# A helical minibinder against a BUB3.2-like protein

The starting design was an 88-residue minibinder with three helices and a C-terminal tail, set against the mitotic checkpoint protein BUB3.2-like from flowering plants (Mesangiospermae). All structures and effects on binding described here came from prediction, not from laboratory measurement.

Target sequence: MSGAAAPPQPPFVGGRELSDPPSDGISNLRFSNHSDHLLVSSWDRTVRLYDAHANVLKGQFAHGGPVLDCCFQDDSSVFSACADCKVRKLVFSSGEEEILGRHGAPVRCMEYSSASAQLITGSWDKTLKCWDQRGASGPDRTLIGTYPQPERVYSLSLVGHCLVVATAGRHVNVYDLRNMSRPEQKRESSLKYQTRCVRCYPDGTGFALSSVEGRVAMEFFDLSEAAQAKRFVFKCHRIFDGQYDTVYPVNTIAFHPIYGTFATGGCDGYVNVWDGNNKKRLYQYARYPSSIAALSFSRDGRLLAVASSYTFEDGNKPHEPDAIFVRNVGEVEVTPKPNVLSPPQN

Starting binder: MSEEEIYEKIEEIIDRAEDLIMELNDKVEESEDEGEIEEYDRMIDILFEITTKLYDILRKRGPKNMTYEEEIEDLQKKTKFPKRGLFF

A model of the two together, with the target as the first chain:
């Protein structure tokens, strides 16, 4: 008689660890919009595609240097931003690899607009580049333009035609993809210190911005007095030791695709879930072994991928092995709590 | 009092208000008394309104002349005696 029950999972409550993790720091991870595939970029010079449900590494592409970001075009085709200064398109179904072009320094971040079929890349060379995927292939054949930035580009986020660009020097500029010749808005971060991450709200009304100082700012695109009055800043990812706060960078922000609540991941190893509308923390997951380098919700919000990977915020030191955890997302963890004094709907 | 000292005091007020917001949110999470929750939520809302307006002041007159490296050094001064890493 075979068919013994599977043994209980180990007691770590952070989720199921993916098999065959990268062998060096994890720079980003993203779920597909079409499946539970998970795309991962790493300092081990690879881009990897996992089936997160089956816990299987489906394929990988080696690069000439650390990969700093990645994103899907579709369920088989992806893009990579590499420290070797090259922008690549990679097709997992065929194994094909194409160099779209290059920047003058490492490519730090990228976003893809399926509506306009454009890839946007940001680099430490202080430029953005836009690549039209409807055109002819080959080096620089798809390049639409190169757009100077005030400093090194650190983070990008896209919703609809709105592109938010965070650079060194606390610049936060807002572009319309339909006219990249100048920003629609030139802003400075509300936060005093280096920006780590920007993420647009799913509803397209604004963006969240995080810094190295354990703070997040909630911002809005609409410059009217009423909309600007809704913006706010809150502290997070700080640990008090009885005398001093230890302040941790907030590396990553991920919005829940259904509820619009969001998760933050810090160098303290915590993942917190927030309700931006009610200005409340909804949940704090148990501490991960290392810094949270990246977060991504699956397309239906039922899974959360967590990169537990030291980000060198405290220099070169011994640290826990790099790992990817995939957790089931409980509804209570991400659903706004209704105000008990509000009238019921209907 | 110099202009710089005024902005530093505004930053301190923001910092203390943000700490109080966190404490009040902890009390809301722990409470089962609807009246107590409502009172704390009202205080939180007022505190956010205050800090939002104070941040508006800082945005117009903040440390615009600081380089990226100077921002990191300033953060280190304010947390001068850390138990572990404070910057990236």

The binder's first helix presented Glu11, Asp15, Glu18 and Asp19 to the target's basic Lys192, Arg215 and Lys235. From the second helix, Phe48 and Tyr55 lay against the target strand carrying Phe232 and Val233. The third helix covered the target's Tyr193 and Gln194, while the tail made only sparse contacts. Below, substituted residues are always the binder's, and the partners they touch are the target's.

## The acidic helix and the loops

The first candidate carried Asp15→Asn, at a residue that formed salt bridges with Arg215 and Lys235. As far as predicted binding went, the substitution was neutral. Asn15 hydrogen-bonded to both partners, so a polar group seemed sufficient without the charge.

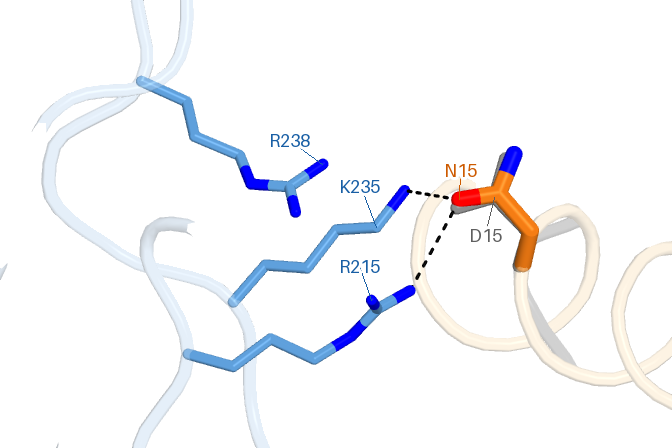
Asp15→Asn beside the target's Arg215, Lys235 and Arg238, with the old side chain gray, the new one orange and target residues blue. These views use one predicted model apiece and draw its polar contacts as dashes; the text follows the consensus of the predictions, so the two can differ.

Glu38→Asp shortened a second-helix residue resting on Leu341, and Phe81→Leu changed a tail residue with no steady partner. With both included, the binder was expected to track the current lead, still the starting design, closely. Asp38 kept its contact and Leu81 reached Val247, but the binder's Phe88 left Arg196, perhaps offsetting the new tail contacts.

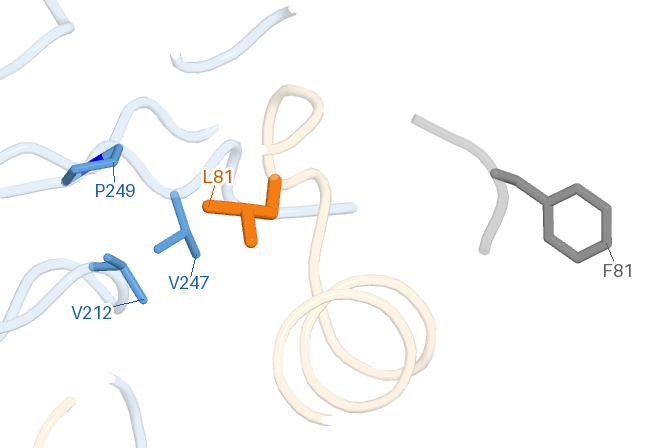
Phe81→Leu near the target's Val212, Val247 and Pro249.

Glu38→Asp was then combined with Met66→Tyr and Phe87→Ala. Loop residue Met66 had leaned on Lys192, while Phe87 had no lasting contact. This binder was predicted to bind about as strongly as the current lead. Asp38 stayed on Leu341, Tyr66 lost Lys192, and Ala87 made a backbone hydrogen bond to Arg196, possibly an even trade.

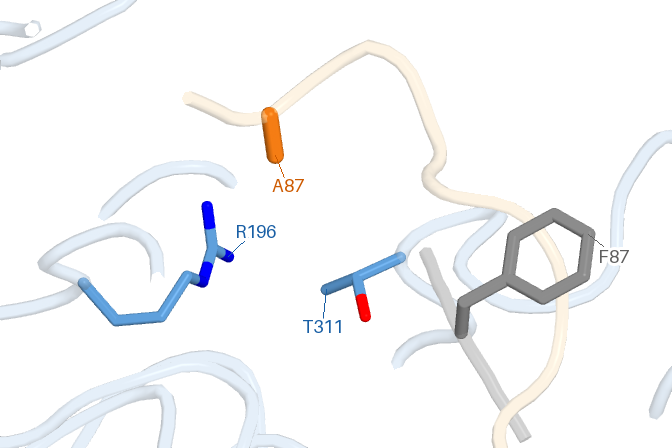
Phe87→Ala near the target's Arg196 and Thr311.

Phe81→Trp and Gly85→His enlarged two unengaged tail residues. The modelled complex seemed just as tightly bound. Trp81 settled against Val212, Val247 and Pro249 and hydrogen-bonded to the valines' backbones, while His85 grazed Phe312 and Gly315. Lost contacts with Arg231 and Arg196 may have cancelled these additions.

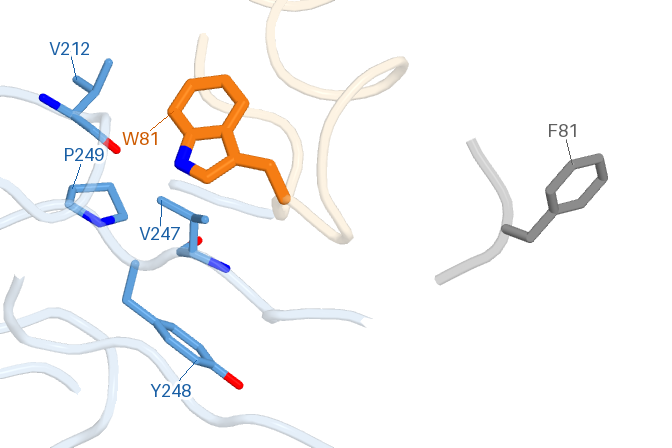
Phe81→Trp among the target's Val212, Val247, Tyr248 and Pro249.

Lys64→Tyr replaced a loop residue that only brushed Arg170 and Glu188. The variant was predicted to keep the affinity of the current lead. The ring lay against Arg170 and Lys192, evidently too little to matter.

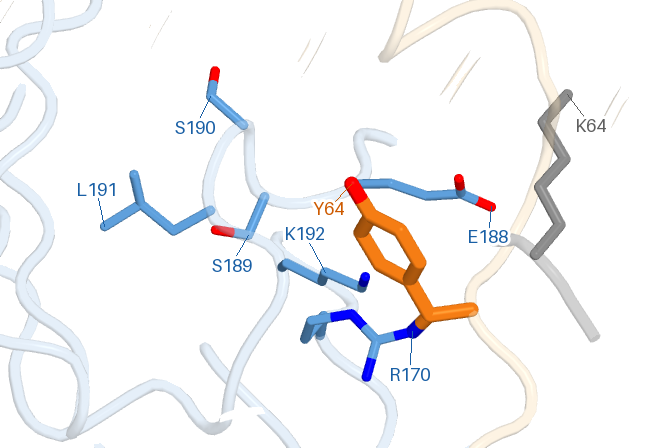
Lys64→Tyr beside the target's Arg170 and the stretch from Glu188 to Lys192.

Asp56→Glu lengthened a salt-bridge partner of Arg231, and Gly85→Asn changed a residue without steady contacts. For predicted binding, the pair was neutral. Glu56 hardly reached Arg231, suggesting that this bridge was dispensable, and Asn85 only skimmed the loop from Phe312 to Asp314.

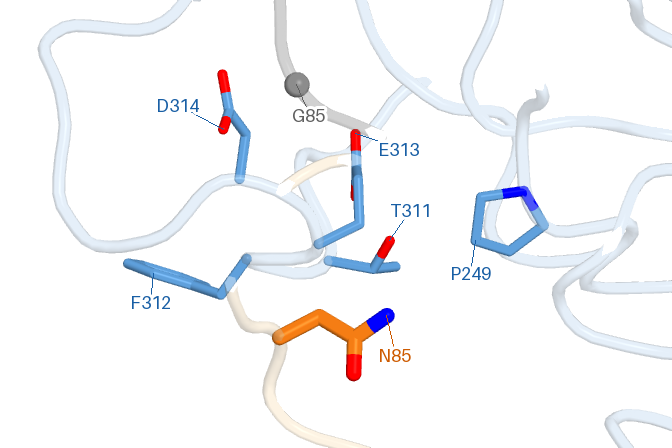
Gly85→Asn near the target's Pro249 and Thr311 to Asp314.

## The Trp274 patch and the tail

Asn25→Trp replaced a first-helix residue hydrogen-bonded to Lys280, and came with Phe87→Arg in the tail, where the old ring had no steady partner. With both included, the binder was predicted to outbind the current lead, and it took over that role. Trp25 lay against Phe234, Trp274 and Arg281 and hydrogen-bonded to the backbone of Lys279. Arg87 bridged to Asp24, touched Trp43 and Phe312, and bonded through its backbone to Arg196 and Thr311. Covering an aromatic patch and anchoring the tail were both plausible causes, which this candidate alone could not separate.

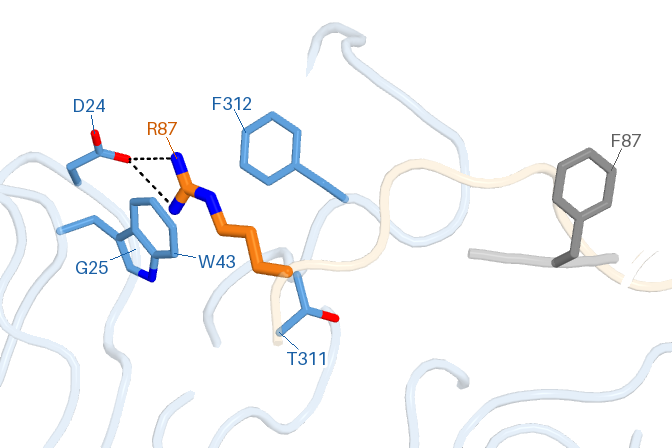
Phe87→Arg beside the target's Asp24, Gly25, Trp43, Thr311 and Phe312.

On that background came Asp45→Tyr, at a position with no stable partner, and Phe81→Trp, whose original ring now rested on Val212, Val247 and Pro249. Predicted binding matched that of the current lead. Tyr45 reached Pro343, and Trp81 touched the same three residues as before, so phenylalanine probably covered that patch well enough.

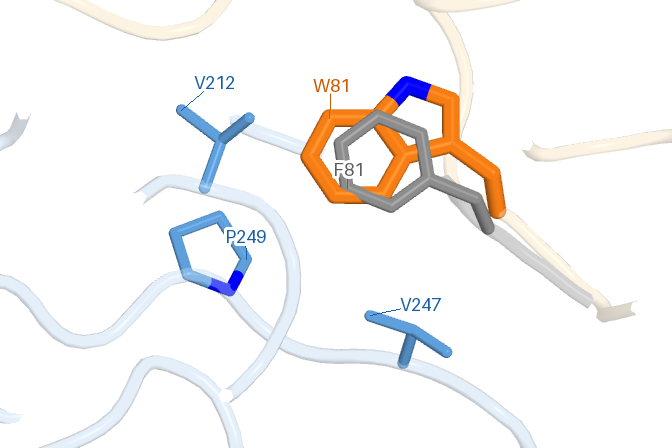
Phe81→Trp against the target's Val212, Val247 and Pro249.

Asp26→Asn and Asp41→Ser removed charges paired with Arg281 and Lys280 respectively, and Arg42→Glu reversed a charge with no partner. The modelled complex seemed no tighter or looser. Asn26 still hydrogen-bonded to Arg281, Ser41 merely grazed Asn339, and Glu42 stayed free. These salt bridges appeared to contribute little, as is common for solvent-exposed pairs.

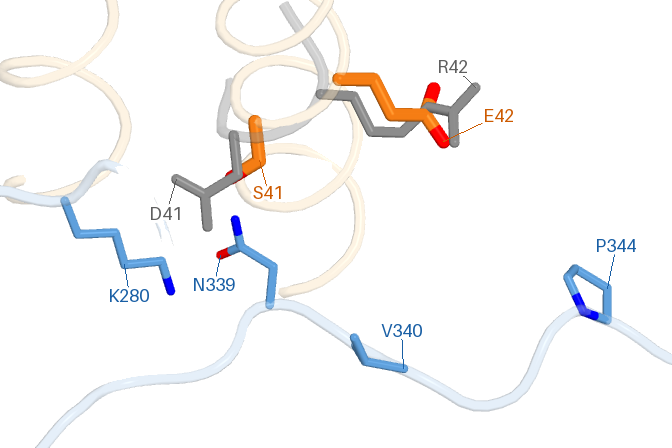
Asp41→Ser and Arg42→Glu near the target's Lys280, Asn339, Val340 and Pro344.

Trp25→Tyr changed the ring on the Trp274 patch, while Arg87→Lys changed the partner of Asp24. The variant was expected to retain the affinity of the current lead. Tyr25 no longer touched Phe234 but kept Trp274, Arg281 and the bond to Lys279. Lys87 lost the salt bridge and held its other contacts. Either aromatic ring apparently served at position 25.

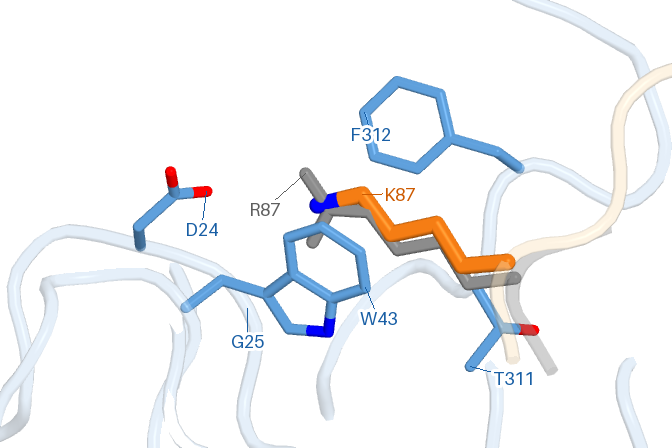
Arg87→Lys beside the target's Asp24, Gly25, Trp43, Thr311 and Phe312.

Arg87→Phe alone restored the original residue, replacing the arginine that touched Asp24, Trp43 and Phe312. In the prediction, this reversion was neutral. Phe87 turned to Arg196, Val212, Pro249 and Glu313, and the binder's Leu86 and Phe88 took over Phe312 and Trp43. Since this candidate differed from the start only by Trp25, that residue probably supplied most of the earlier gain.

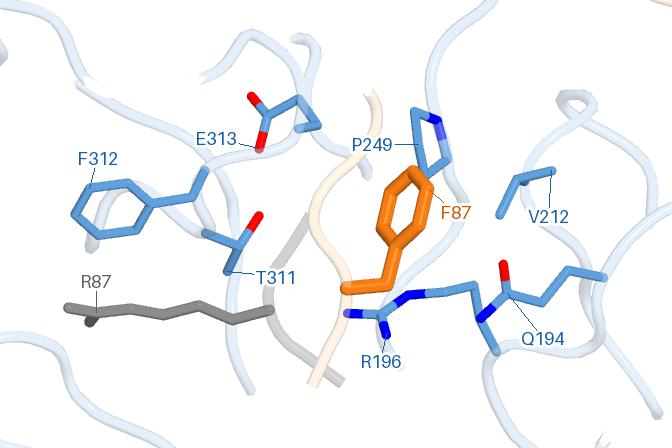
Arg87→Phe among the target's Gln194, Arg196, Val212, Pro249 and Thr311 to Glu313.

Arg42→Lys, at a non-contacting position, was paired with Leu86→Lys. The leucine had touched Arg196, Pro249, Thr311 and Glu313 and made a backbone bond with Phe312. With both substitutions, the binder was predicted to stay level with the current lead. Neither lysine found a partner and several tail bonds disappeared, although the binder's Arg84 and Phe88 made new contacts that may have compensated.

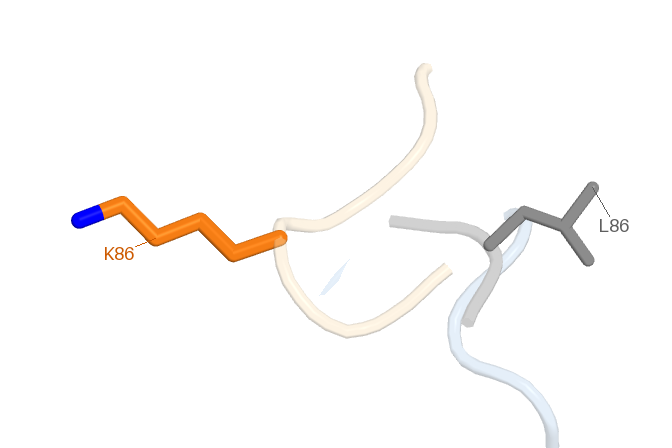
Leu86→Lys, with no target residue close enough to be drawn.

## The Tyr193 and Glu313 loops

Asp74→Pro replaced a third-helix residue bonded to Lys192 and Tyr193, and Phe81→Ile removed the ring from Val212, Val247 and Pro249. This binder was computed to bind about as strongly as the current lead. The pose shifted, Pro74 lost both partners, and Ile81 made only a backbone bond with Asp245. The contacts did not explain why so much loss was tolerated.

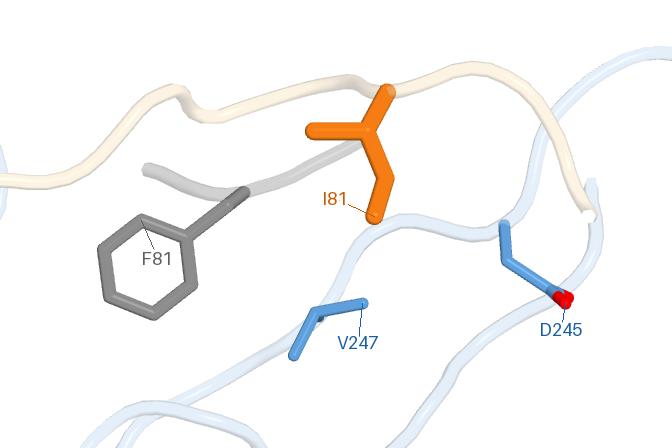
Phe81→Ile near the target's Asp245 and Val247.

Lys83→Gly removed a tail side chain that scarcely met Glu313, Asp314 and Gly315. The modelled complex seemed more tightly bound, and this candidate became the current lead. Gly83 formed a backbone-to-backbone hydrogen bond with Glu313. Although a lysine might seem suited to an acidic loop, glycine's conformational freedom probably mattered more, letting the main chains pair.

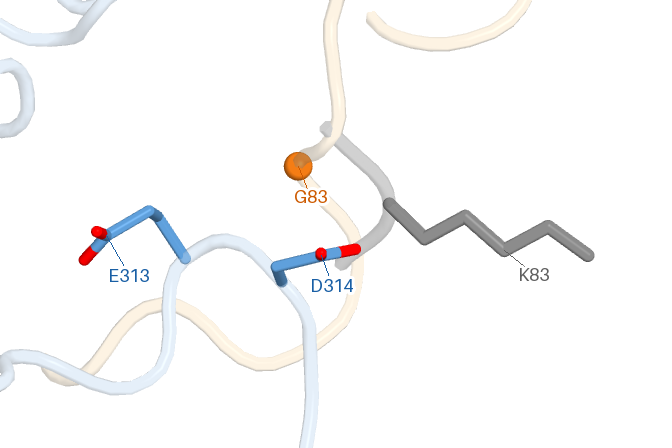
Lys83→Gly beside the target's Glu313 and Asp314.

Lys64→Ile, Glu71→Gln and Pro82→Ile came together. Lys64 had just brushed Arg170, Glu71 had lain on Tyr193 and Gln194, and Pro82 on Glu313 and Asp314. The variant was predicted to gain affinity, and all three were carried forward. Ile64 nestled against Arg170 and Lys192 with a backbone bond to Glu188, while Gln71 kept the old contacts. Ile82 added a backbone bond with Val247, plausibly helped by having the amide hydrogen that proline lacks. None could be credited alone, and tyrosine at position 64 had earlier touched the same two basic residues without predicted benefit.

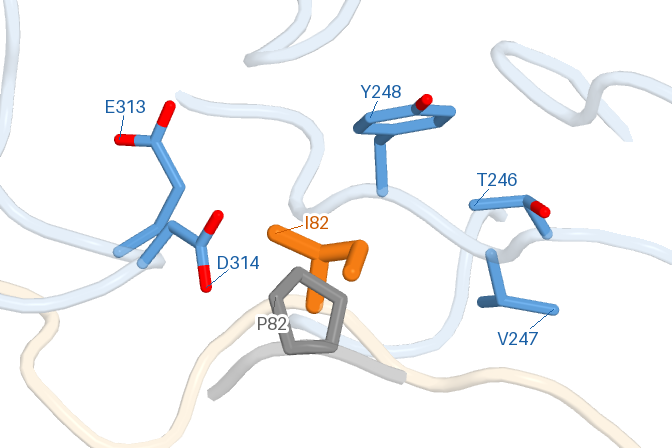
Pro82→Ile between the target's Thr246 to Tyr248 and Glu313 and Asp314.

## The second helix and its surroundings

Thr52→Phe, Thr79→Val and Phe88→Leu were combined. Thr52 had hydrogen-bonded to the backbone of Arg231, and Thr79 had rested on Val247. Phe88 had sat among Tyr154, Gln194 and Val212, with a backbone bond to Arg108. For predicted binding, the set was strongly detrimental. The binder adopted a different pose, with Phe52 on a separate surface including the target's Arg45 and Pro66, Leu88 on Trp124, and Val79 still on Val247. A bulky ring unable to hydrogen-bond may not have fitted beside Arg231, but the other two substitutions could share the blame.

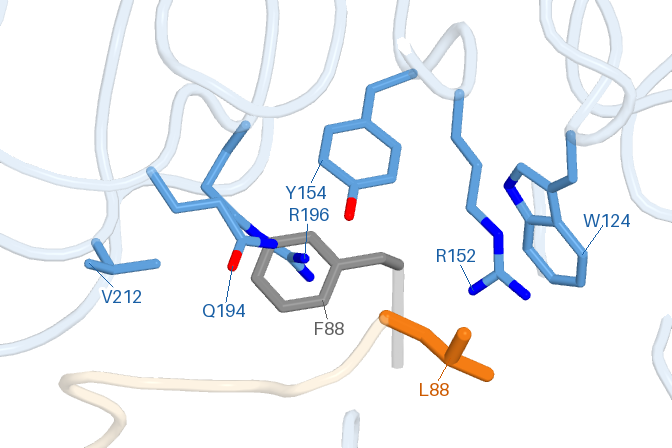
Phe88→Leu with the target's Trp124, Arg152, Tyr154, Gln194, Arg196 and Val212.

Glu29→Gln and Asp41→Asn neutralized salt-bridge partners of Arg281 and Lys280 respectively. With both included, the binder was expected to track the current lead closely. Gln29 kept a hydrogen bond to Arg281, while Asn41 made only glancing contact with Lys280 and Asn339. Again, charge at this edge seemed to matter little.

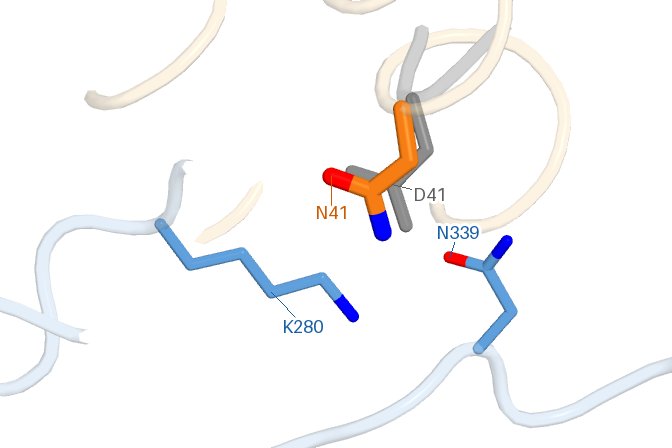
Asp41→Asn near the target's Lys280 and Asn339.

## What the target wants

The best design overall carried Asn25→Trp, Lys64→Ile, Glu71→Gln, Pro82→Ile, Lys83→Gly and Phe87→Arg. It was predicted to bind far better than the start, with a confidently modelled interface.

Final binder: MSEEEIYEKIEEIIDRAEDLIMELWDKVEESEDEGEIEEYDRMIDILFEITTKLYDILRKRGPINMTYEEQIEDLQKKTKFIGRGLRF

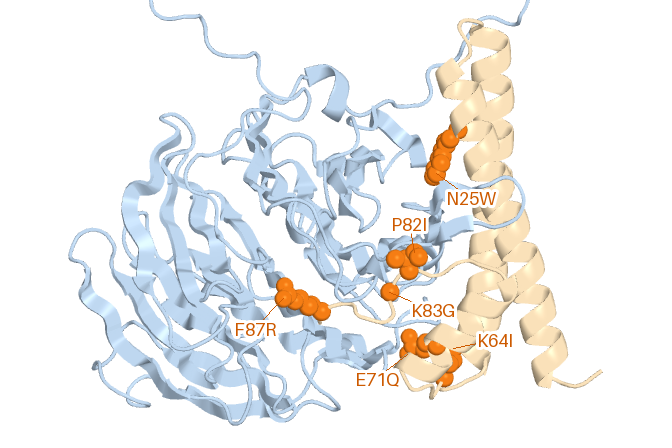
The final complex, with the target pale blue, the binder pale orange and side chains that differ from the start as orange spheres.

The predictions favored an aromatic residue, tryptophan or tyrosine, at binder position 25, against the target's Trp274 and Arg281. They also favored a tail able to pair its backbone with the target's Val247 and Thr311 to Glu313, with glycine at 83. Isoleucine at 64 and 82 and glutamine at 71 were favored as a group. Side chains at binder positions 81, 86 and 87 were more forgiving, and added contacts there did not reliably raise predicted affinity.

The binder's acidic first helix faced the target's Lys192, Arg215 and Lys235 in the final model, and its Phe48 and Tyr55 covered Phe232 to Phe234, though those two rings were never varied. Neutral polar residues were tolerated at binder positions 15, 26, 29 and 41, so those salt bridges appeared negotiable. What the predictions argued against was changing Thr52, Thr79 and Phe88 together to Phe, Val and Leu. Until these are tested separately, the cautious choice is to keep a small hydrogen-bonding residue at 52, threonine at 79 and an aromatic ring at 88.